# Ranking variants of a minibinder against Tail protein

The target is Tail protein.

Target sequence: MSHKIIRSLFEQRLTVWAGGRNLRIAYQGVSFTPEADETYLAAFMLPAGTGTDTLSGDHRVYTGVFQVNVVAPAGNGTGEAEGLVDDIAALFSAYLRLKQDAFEVLVLTPVEPGPSITGDSTLTVSASFQYRADTN

Starting binder: DAVEYNFSAYVPEGAIDAAVRRLVRRFRREAGRVSDAEARRVERLLRRNARSGETVRVRPGVSVSVRKFGGVLDVLILVRDPSLFRDRQ

Here is the predicted structure of the unmutated complex.
Amino acid sequence: MSHKIIRSLFEQRLTVWAGGRNLRIAYQGVSFTPEADETYLAAFMLPAGTGTDTLSGDHRVYTGVFQVNVVAPAGNGTGEAEGLVDDIAALFSAYLRLKQDAFEVLVLTPVEPGPSITGDSTLTVSASFQYRADTN
Amino acid sequence: DAVEYNFSAYVPEGAIDAAVRRLVRRFRREAGRVSDAEARRVERLLRRNARSGETVRVRPGVSVSVRKFGGVLDVLILVRDPSLFRDRQ
Repeated sequence: MSHKIIRSLFEQRLTVWAGGRNLRIAYQGVSFTPEADETYLAAFMLPAGTGTDTLSGDHRVYTGVFQVNVVAPAGNGTGEAEGLVDDIAALFSAYLRLKQDAFEVLVLTPVEPGPSITGDSTLTVSASFQYRADTN
Repeated sequence: DAVEYNFSAYVPEGAIDAAVRRLVRRFRREAGRVSDAEARRVERLLRRNARSGETVRVRPGVSVSVRKFGGVLDVLILVRDPSLFRDRQ
């Protein structure tokens, strides 16, 4: 339940932003078939741990990494994908807070771009950040 | 430094009308400055977008979106407008 809410908050923010740019998202664990020559995003939540910061253990703290891969057709250079990573870095700025019900998630670190990875027909550049989430 | 509030629910496609009414009611109650006309507009846009999966900006700082995952819909009202919550401080 709690990890689902945390993932949803990041996915929902990405979805609203991507919709304004005509970018489709391959969500974690969901079937996705790209079209020919399509640039798209793939999103992943990588939980690291769950803890508490109260003596009674009634307050939960969740940490992990959220990663967005920009996947573009190979052969056109890295500029489009790198530009989208820069835009994603602005979207998930450090200390951004997202709230739903009793949950609050915080972006802990600036987006870190990964190296470009060239496959047979695609180029992938990743963007990731660390998060912390707390229940109220 | 930025804060964003989400009003969302995951529902089967057959439950979309009830889900939309429930979320708009929560949006009106918790956001505090939602007129009847705005609430009706948000409701209409959410139902329309259940088929398209598009995101629509209702006004600066308020967006609606519906994501489709097979037979399940993620119905979303996303709020970044702090003035909607000012009187709750």

All structures and binding outcomes here are model predictions, so experiments might show something different.

## 1. Valine 42 to isoleucine

The binder's Val42 sits in helix 2, with no steady target contact. The variant ranks far lower than the starting design, which remains the incumbent. No reliable complex is predicted, and the contacts don't explain why one extra carbon costs so much.

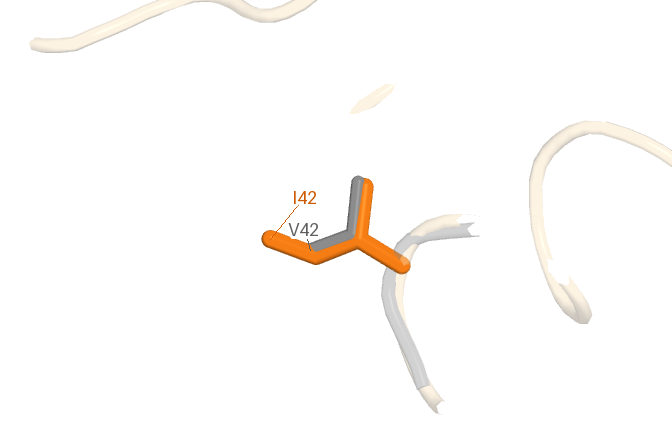
Valine 42 (gray) to isoleucine (orange), overlaid on the earlier pose, with no target residue (blue in other close-ups) near enough to draw. Dashes in these pictures mark polar contacts in a single prediction; a bond that most other predictions lack is treated as absent in the text.

## 2. Aspartate 74 to tyrosine

On binder strand 4, Asp74 hydrogen-bonds to target Gln12. The mutation is predicted to be severely damaging. The binder cannot be placed with confidence, perhaps because a bulky ring cannot reproduce the short carboxylate's bond.

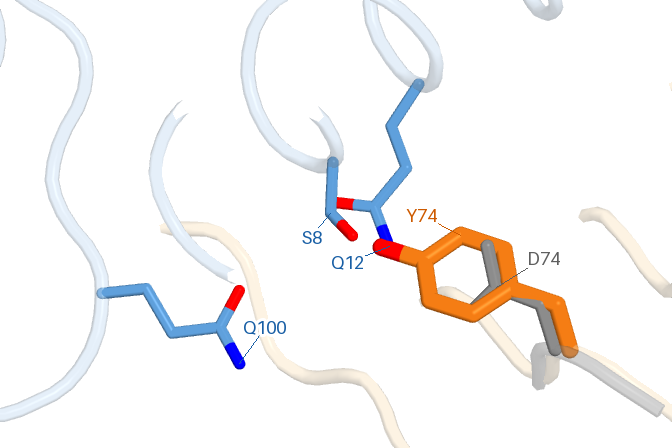
Aspartate 74 to tyrosine, overlaid on the earlier pose, with target Ser8, Gln12 and Gln100.

## 3. Tyrosine 10 to histidine

Tyr10, on binder strand 1, rests against target Lys4 and Ser8 and hydrogen-bonds to that serine. Histidine ranks far worse. The binding mode becomes uncertain; the smaller ring probably lacks the reach for these contacts.

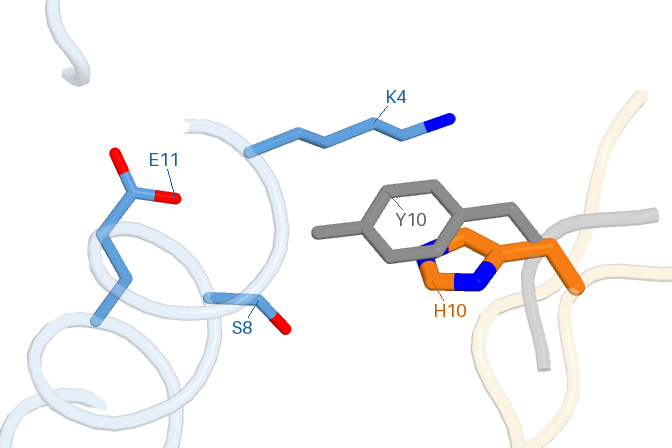
Tyrosine 10 to histidine, with target Lys4, Ser8 and Glu11.

## 4. Lysine 68 to arginine

Lys68 lies on binder strand 3 and has no lasting contact with the target. This variant ranks higher and becomes the incumbent, so Arg68 is carried forward. Arginine keeps the positive charge and makes no steady contact either, leaving the gain unexplained.

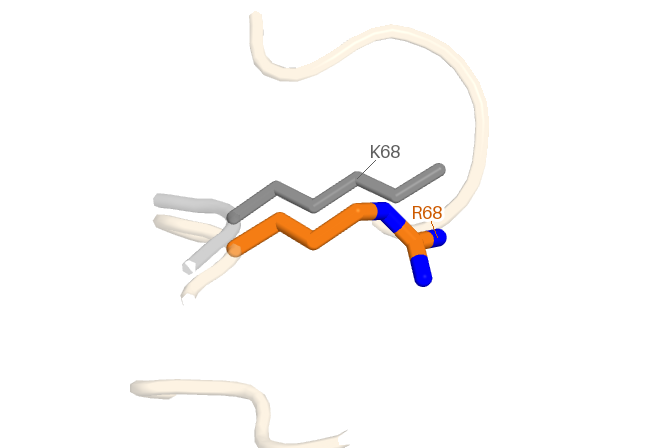
Lysine 68 to arginine, with no target residue close enough to show.

## 5. Glutamate 4 to aspartate

Glu4, on binder strand 1, forms a salt bridge with target Arg13 and lies against it and Leu98. Its backbone hydrogen-bonds to those of target Arg97 and Lys99.

The mutation is predicted to be tolerated, ranking about level, and is not kept. Asp4 loses the Arg13 packing and the Arg97 bond but retains the salt bridge, Leu98 contact and Lys99 bond, which apparently suffice.

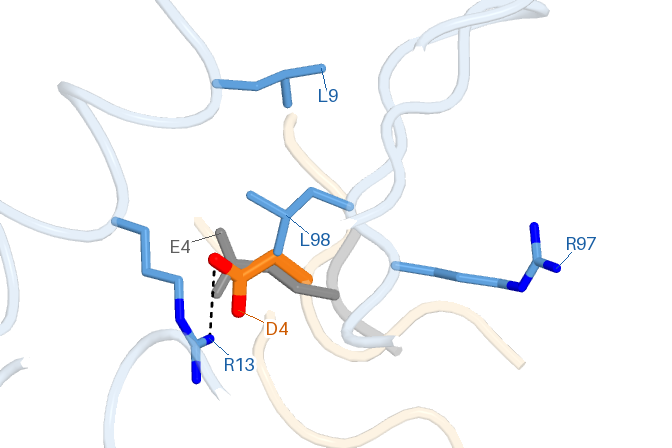
Glutamate 4 to aspartate, with target Leu9, Arg13, Arg97 and Leu98.

## 6. Serine 65 to tryptophan

Ser65, on binder strand 3, only grazes target Thr15 and Val16. The variant is expected to be a much weaker binder. No dependable pose emerges, suggesting too little room for an indole ring against the target helix.

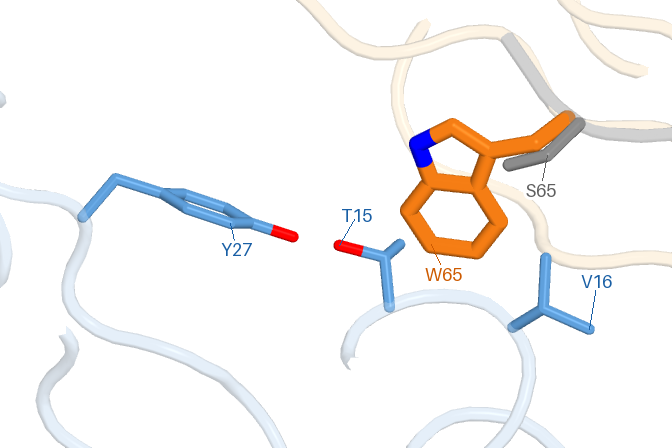
Serine 65 to tryptophan, with target Thr15, Val16 and Tyr27.

## 7. Serine 8 to alanine

The binder's Ser8, on strand 1, hydrogen-bonds to target Gln12 and Gln100. With alanine, the design ranks far lower. Its placement is unreliable, and since only a hydroxyl is removed, losing those bonds is the likely cause.

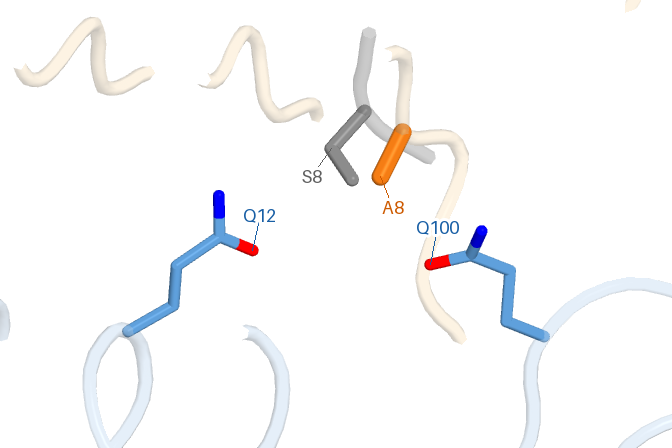
Binder serine 8 to alanine, with target Gln12 and Gln100.

## 8. Asparagine 6 to leucine

From binder strand 1, Asn6 touches target Leu9, hydrogen-bonds to Gln12 and pairs backbones with Lys99. Leucine is predicted to be very damaging. No convincing complex results, plausibly because leucine, though similar in size, has no side-chain amide to offer Gln12.

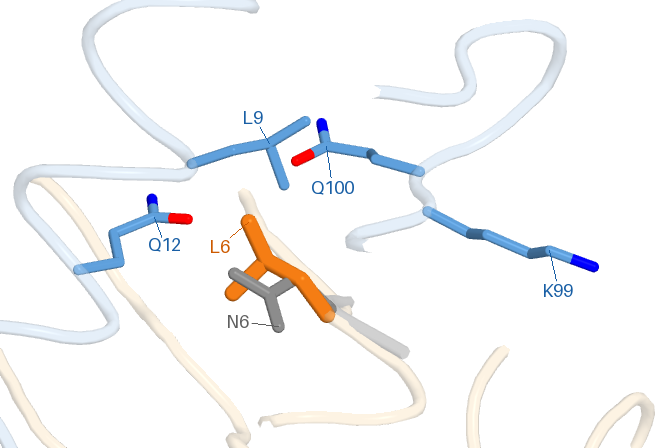
Asparagine 6 to leucine, overlaid on the earlier pose, with target Leu9, Gln12, Lys99 and Gln100.

## 9. Arginine 67 to glutamine

Arg67, on binder strand 3, makes a salt bridge with target Glu11 and leans on Thr15 and Tyr27. The variant ranks far worse than the incumbent. Its pose is uncertain. Neutral glutamine cannot form the salt bridge, and its shorter chain probably sacrifices packing too.

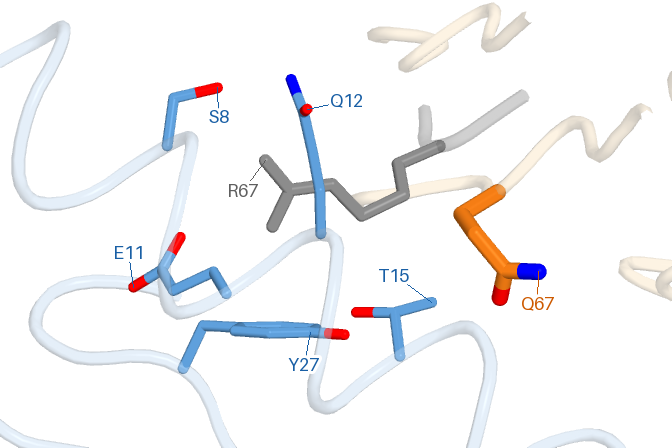
Arginine 67 to glutamine, with target residues including Glu11, Thr15 and Tyr27.

## 10. Threonine 55 to tyrosine

Thr55 sits in a binder loop against target Val16. A much weaker binder is expected with tyrosine. The prediction settles on no clear arrangement, possibly because the ring is too large for a spot that suits compact threonine.

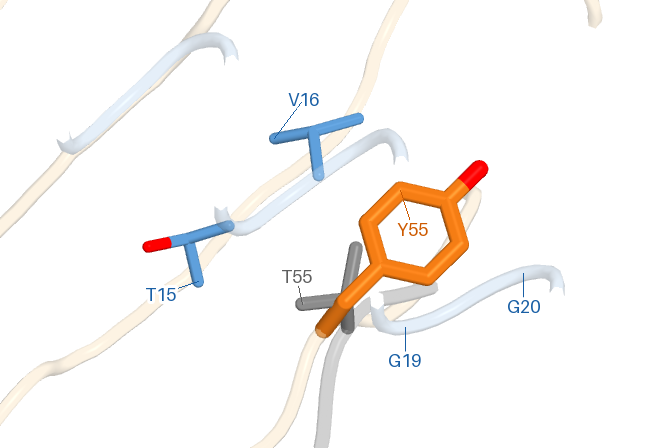
Threonine 55 to tyrosine, with target Thr15, Val16, Gly19 and Gly20.

## 11. Serine 63 to lysine

Ser63, on binder strand 3, also contacts target Val16. Lysine here ranks far lower. The complex is poorly defined, and a long, charged side chain is probably a bad neighbor for the nonpolar valine.

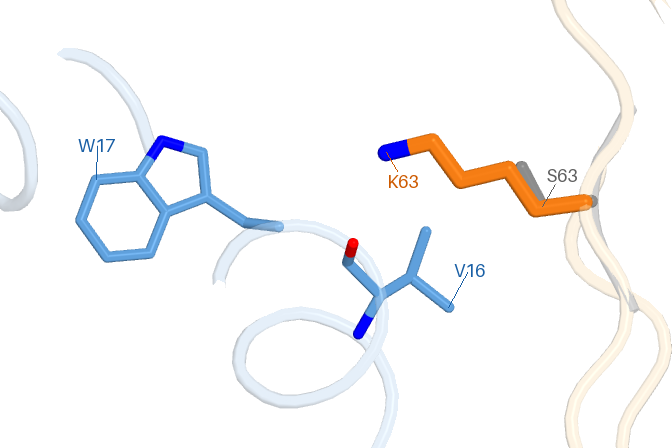
Serine 63 to lysine, overlaid on the earlier pose, with target Val16 and Trp17.

## 12. Tyrosine 10 to threonine

This mutation replaces binder Tyr10, the partner of target Lys4 and Ser8, with a smaller hydroxyl-bearing residue. It is predicted to be highly damaging. Thr10 holds no steady target contact, suggesting that a hydroxyl is of little use without tyrosine's length and packing surface.

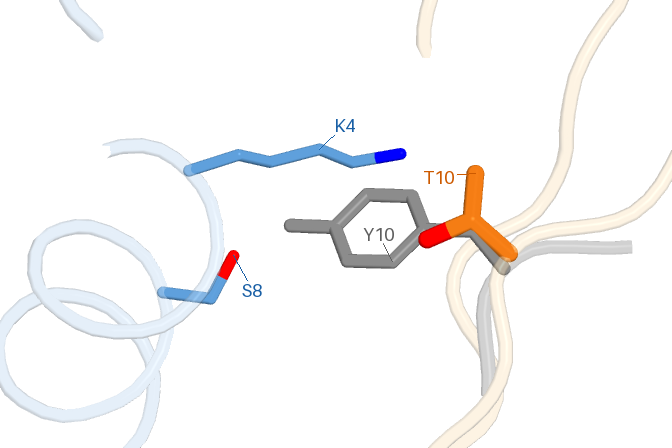
Tyrosine 10 to threonine, with target Lys4 and Ser8.

## 13. Valine 3 to glutamine

Val3, early in binder strand 1, lies against target Lys99. The glutamine variant ranks much worse. It has no trustworthy pose. Branched valine favors strands and can cover lysine's hydrocarbon stem, and flexible, polar glutamine may do both less well.

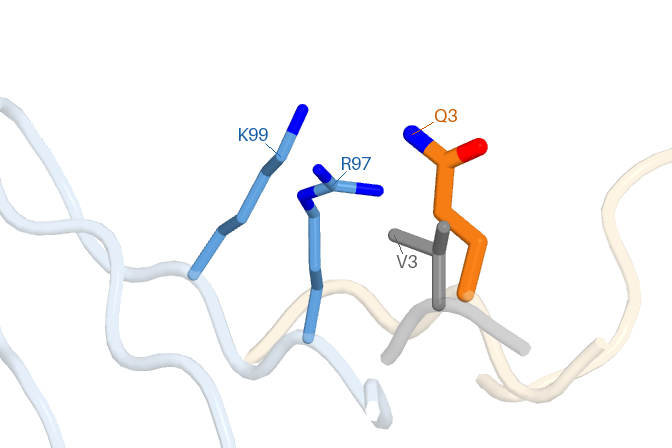
Valine 3 to glutamine, overlaid on the earlier pose, with target Arg97 and Lys99.

## 14. Tyrosine 10 to proline

Proline takes the place of binder Tyr10 and its contacts with target Lys4 and Ser8. The result is expected to be a far weaker binder. Its position on the target is unresolved. Lost reach again seems likely, and proline, lacking a backbone NH, may also distort the strand.

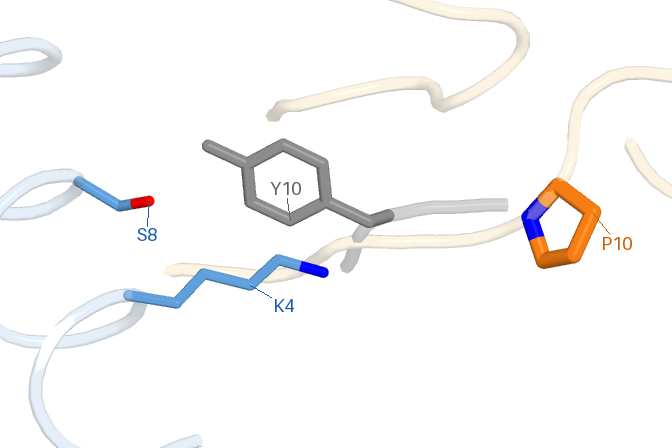
Tyrosine 10 to proline, overlaid on the earlier pose, with target Lys4 and Ser8.

## 15. Glutamate 4 to threonine

Binder Glu4 supplies the salt bridge to target Arg13 beside the paired backbones. Threonine ranks far lower. No reliable complex is found. Since aspartate is tolerated, the negative charge is probably what this position needs.

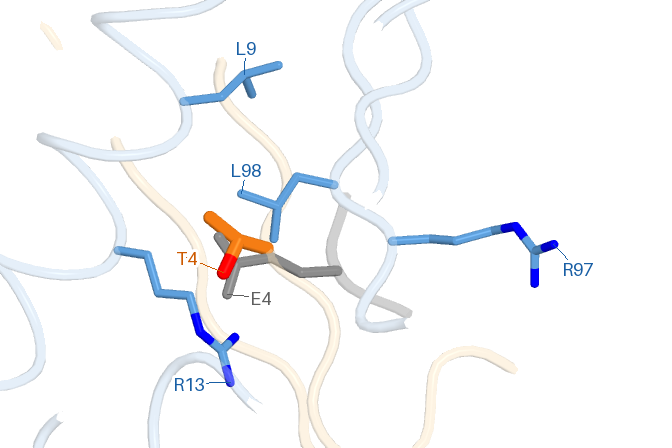
Glutamate 4 to threonine, overlaid on the earlier pose, with target Leu9, Arg13, Arg97 and Leu98.

## 16. Arginine 80 to aspartate

Arg80, in a binder loop, just brushes target Arg13. The variant ranks far higher and becomes the incumbent, carrying Asp80 forward alongside Arg68.

Asp80 has no steady target contact, so no new salt bridge accounts for the gain. Reversing the charge may instead replace repulsion between two arginines with a longer-range attraction.

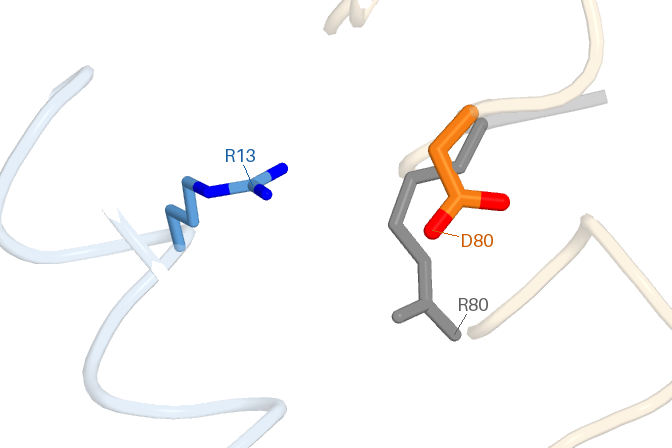
Arginine 80 to aspartate, with target Arg13.

## 17. Asparagine 6 to glutamate

Binder Asn6 meets target Leu9, Gln12 and the Lys99 backbone. Glutamate is predicted to be strongly damaging. The pose becomes doubtful, as with leucine, which suggests that the site needs a short, neutral amide and that polarity alone is not enough.

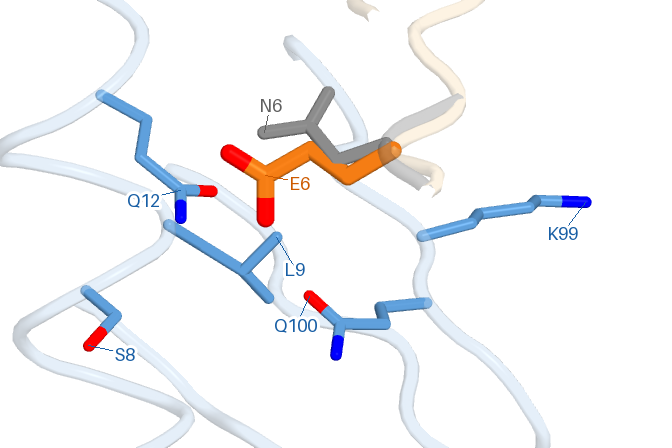
Asparagine 6 to glutamate, overlaid on the earlier pose, with target residues including Leu9, Gln12 and Lys99.

## 18. Leucine 76 to lysine

Leu76, on binder strand 4, presses against target Gln12. This variant ranks far worse, and the incumbent stands. The binder cannot be confidently positioned, perhaps because a charge would be partly buried where leucine provides nonpolar packing.

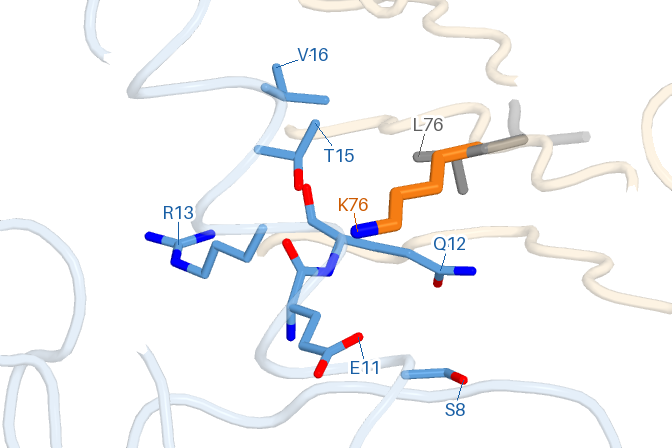
Leucine 76 to lysine, overlaid on the earlier pose, with target residues including Gln12, Arg13 and Val16.

## The best design and what the target wants

Best design: DAVEYNFSAYVPEGAIDAAVRRLVRRFRREAGRVSDAEARRVERLLRRNARSGETVRVRPGVSVSVRRFGGVLDVLILVDDPSLFRDRQ

It combines lysine 68 to arginine with arginine 80 to aspartate, ranks far higher than the start and has a confidently predicted interface.

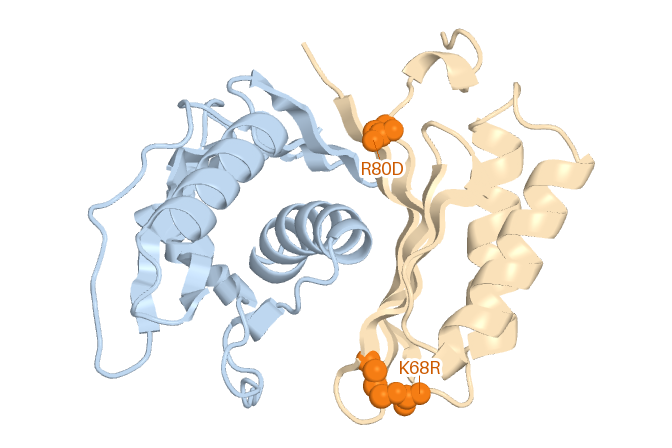
The final complex, with the target pale blue, the binder pale orange and the changed side chains, Arg68 and Asp80, as orange spheres.

The predictions favor a binder whose first strand pairs with the target backbone at Arg97 and Lys99. Along that binder strand, they prefer valine at 3, an acidic residue at 4 for target Arg13, and tyrosine at 10 to reach target Lys4 and Ser8. Target Gln12 appears central, with hydrogen bonds to the binder's short, polar Asn6, Ser8 and Asp74 and packing from nonpolar Leu76.

Elsewhere on the binder, they favor arginine at 67 opposite target Glu11 and small residues at 55, 63 and 65 near target Val16. Aspartate at 80 and arginine at 68 are also preferred, though neither makes a steady contact. Binder Tyr5, Arg26, Phe69 and Leu78 contact the target too, but no variant tests them.

The predictions argue against bulky or long charged side chains beside target Val16, replacing the partners of target Gln12, neutralizing binder positions 4 or 67, and leaving arginine at binder position 80 near target Arg13.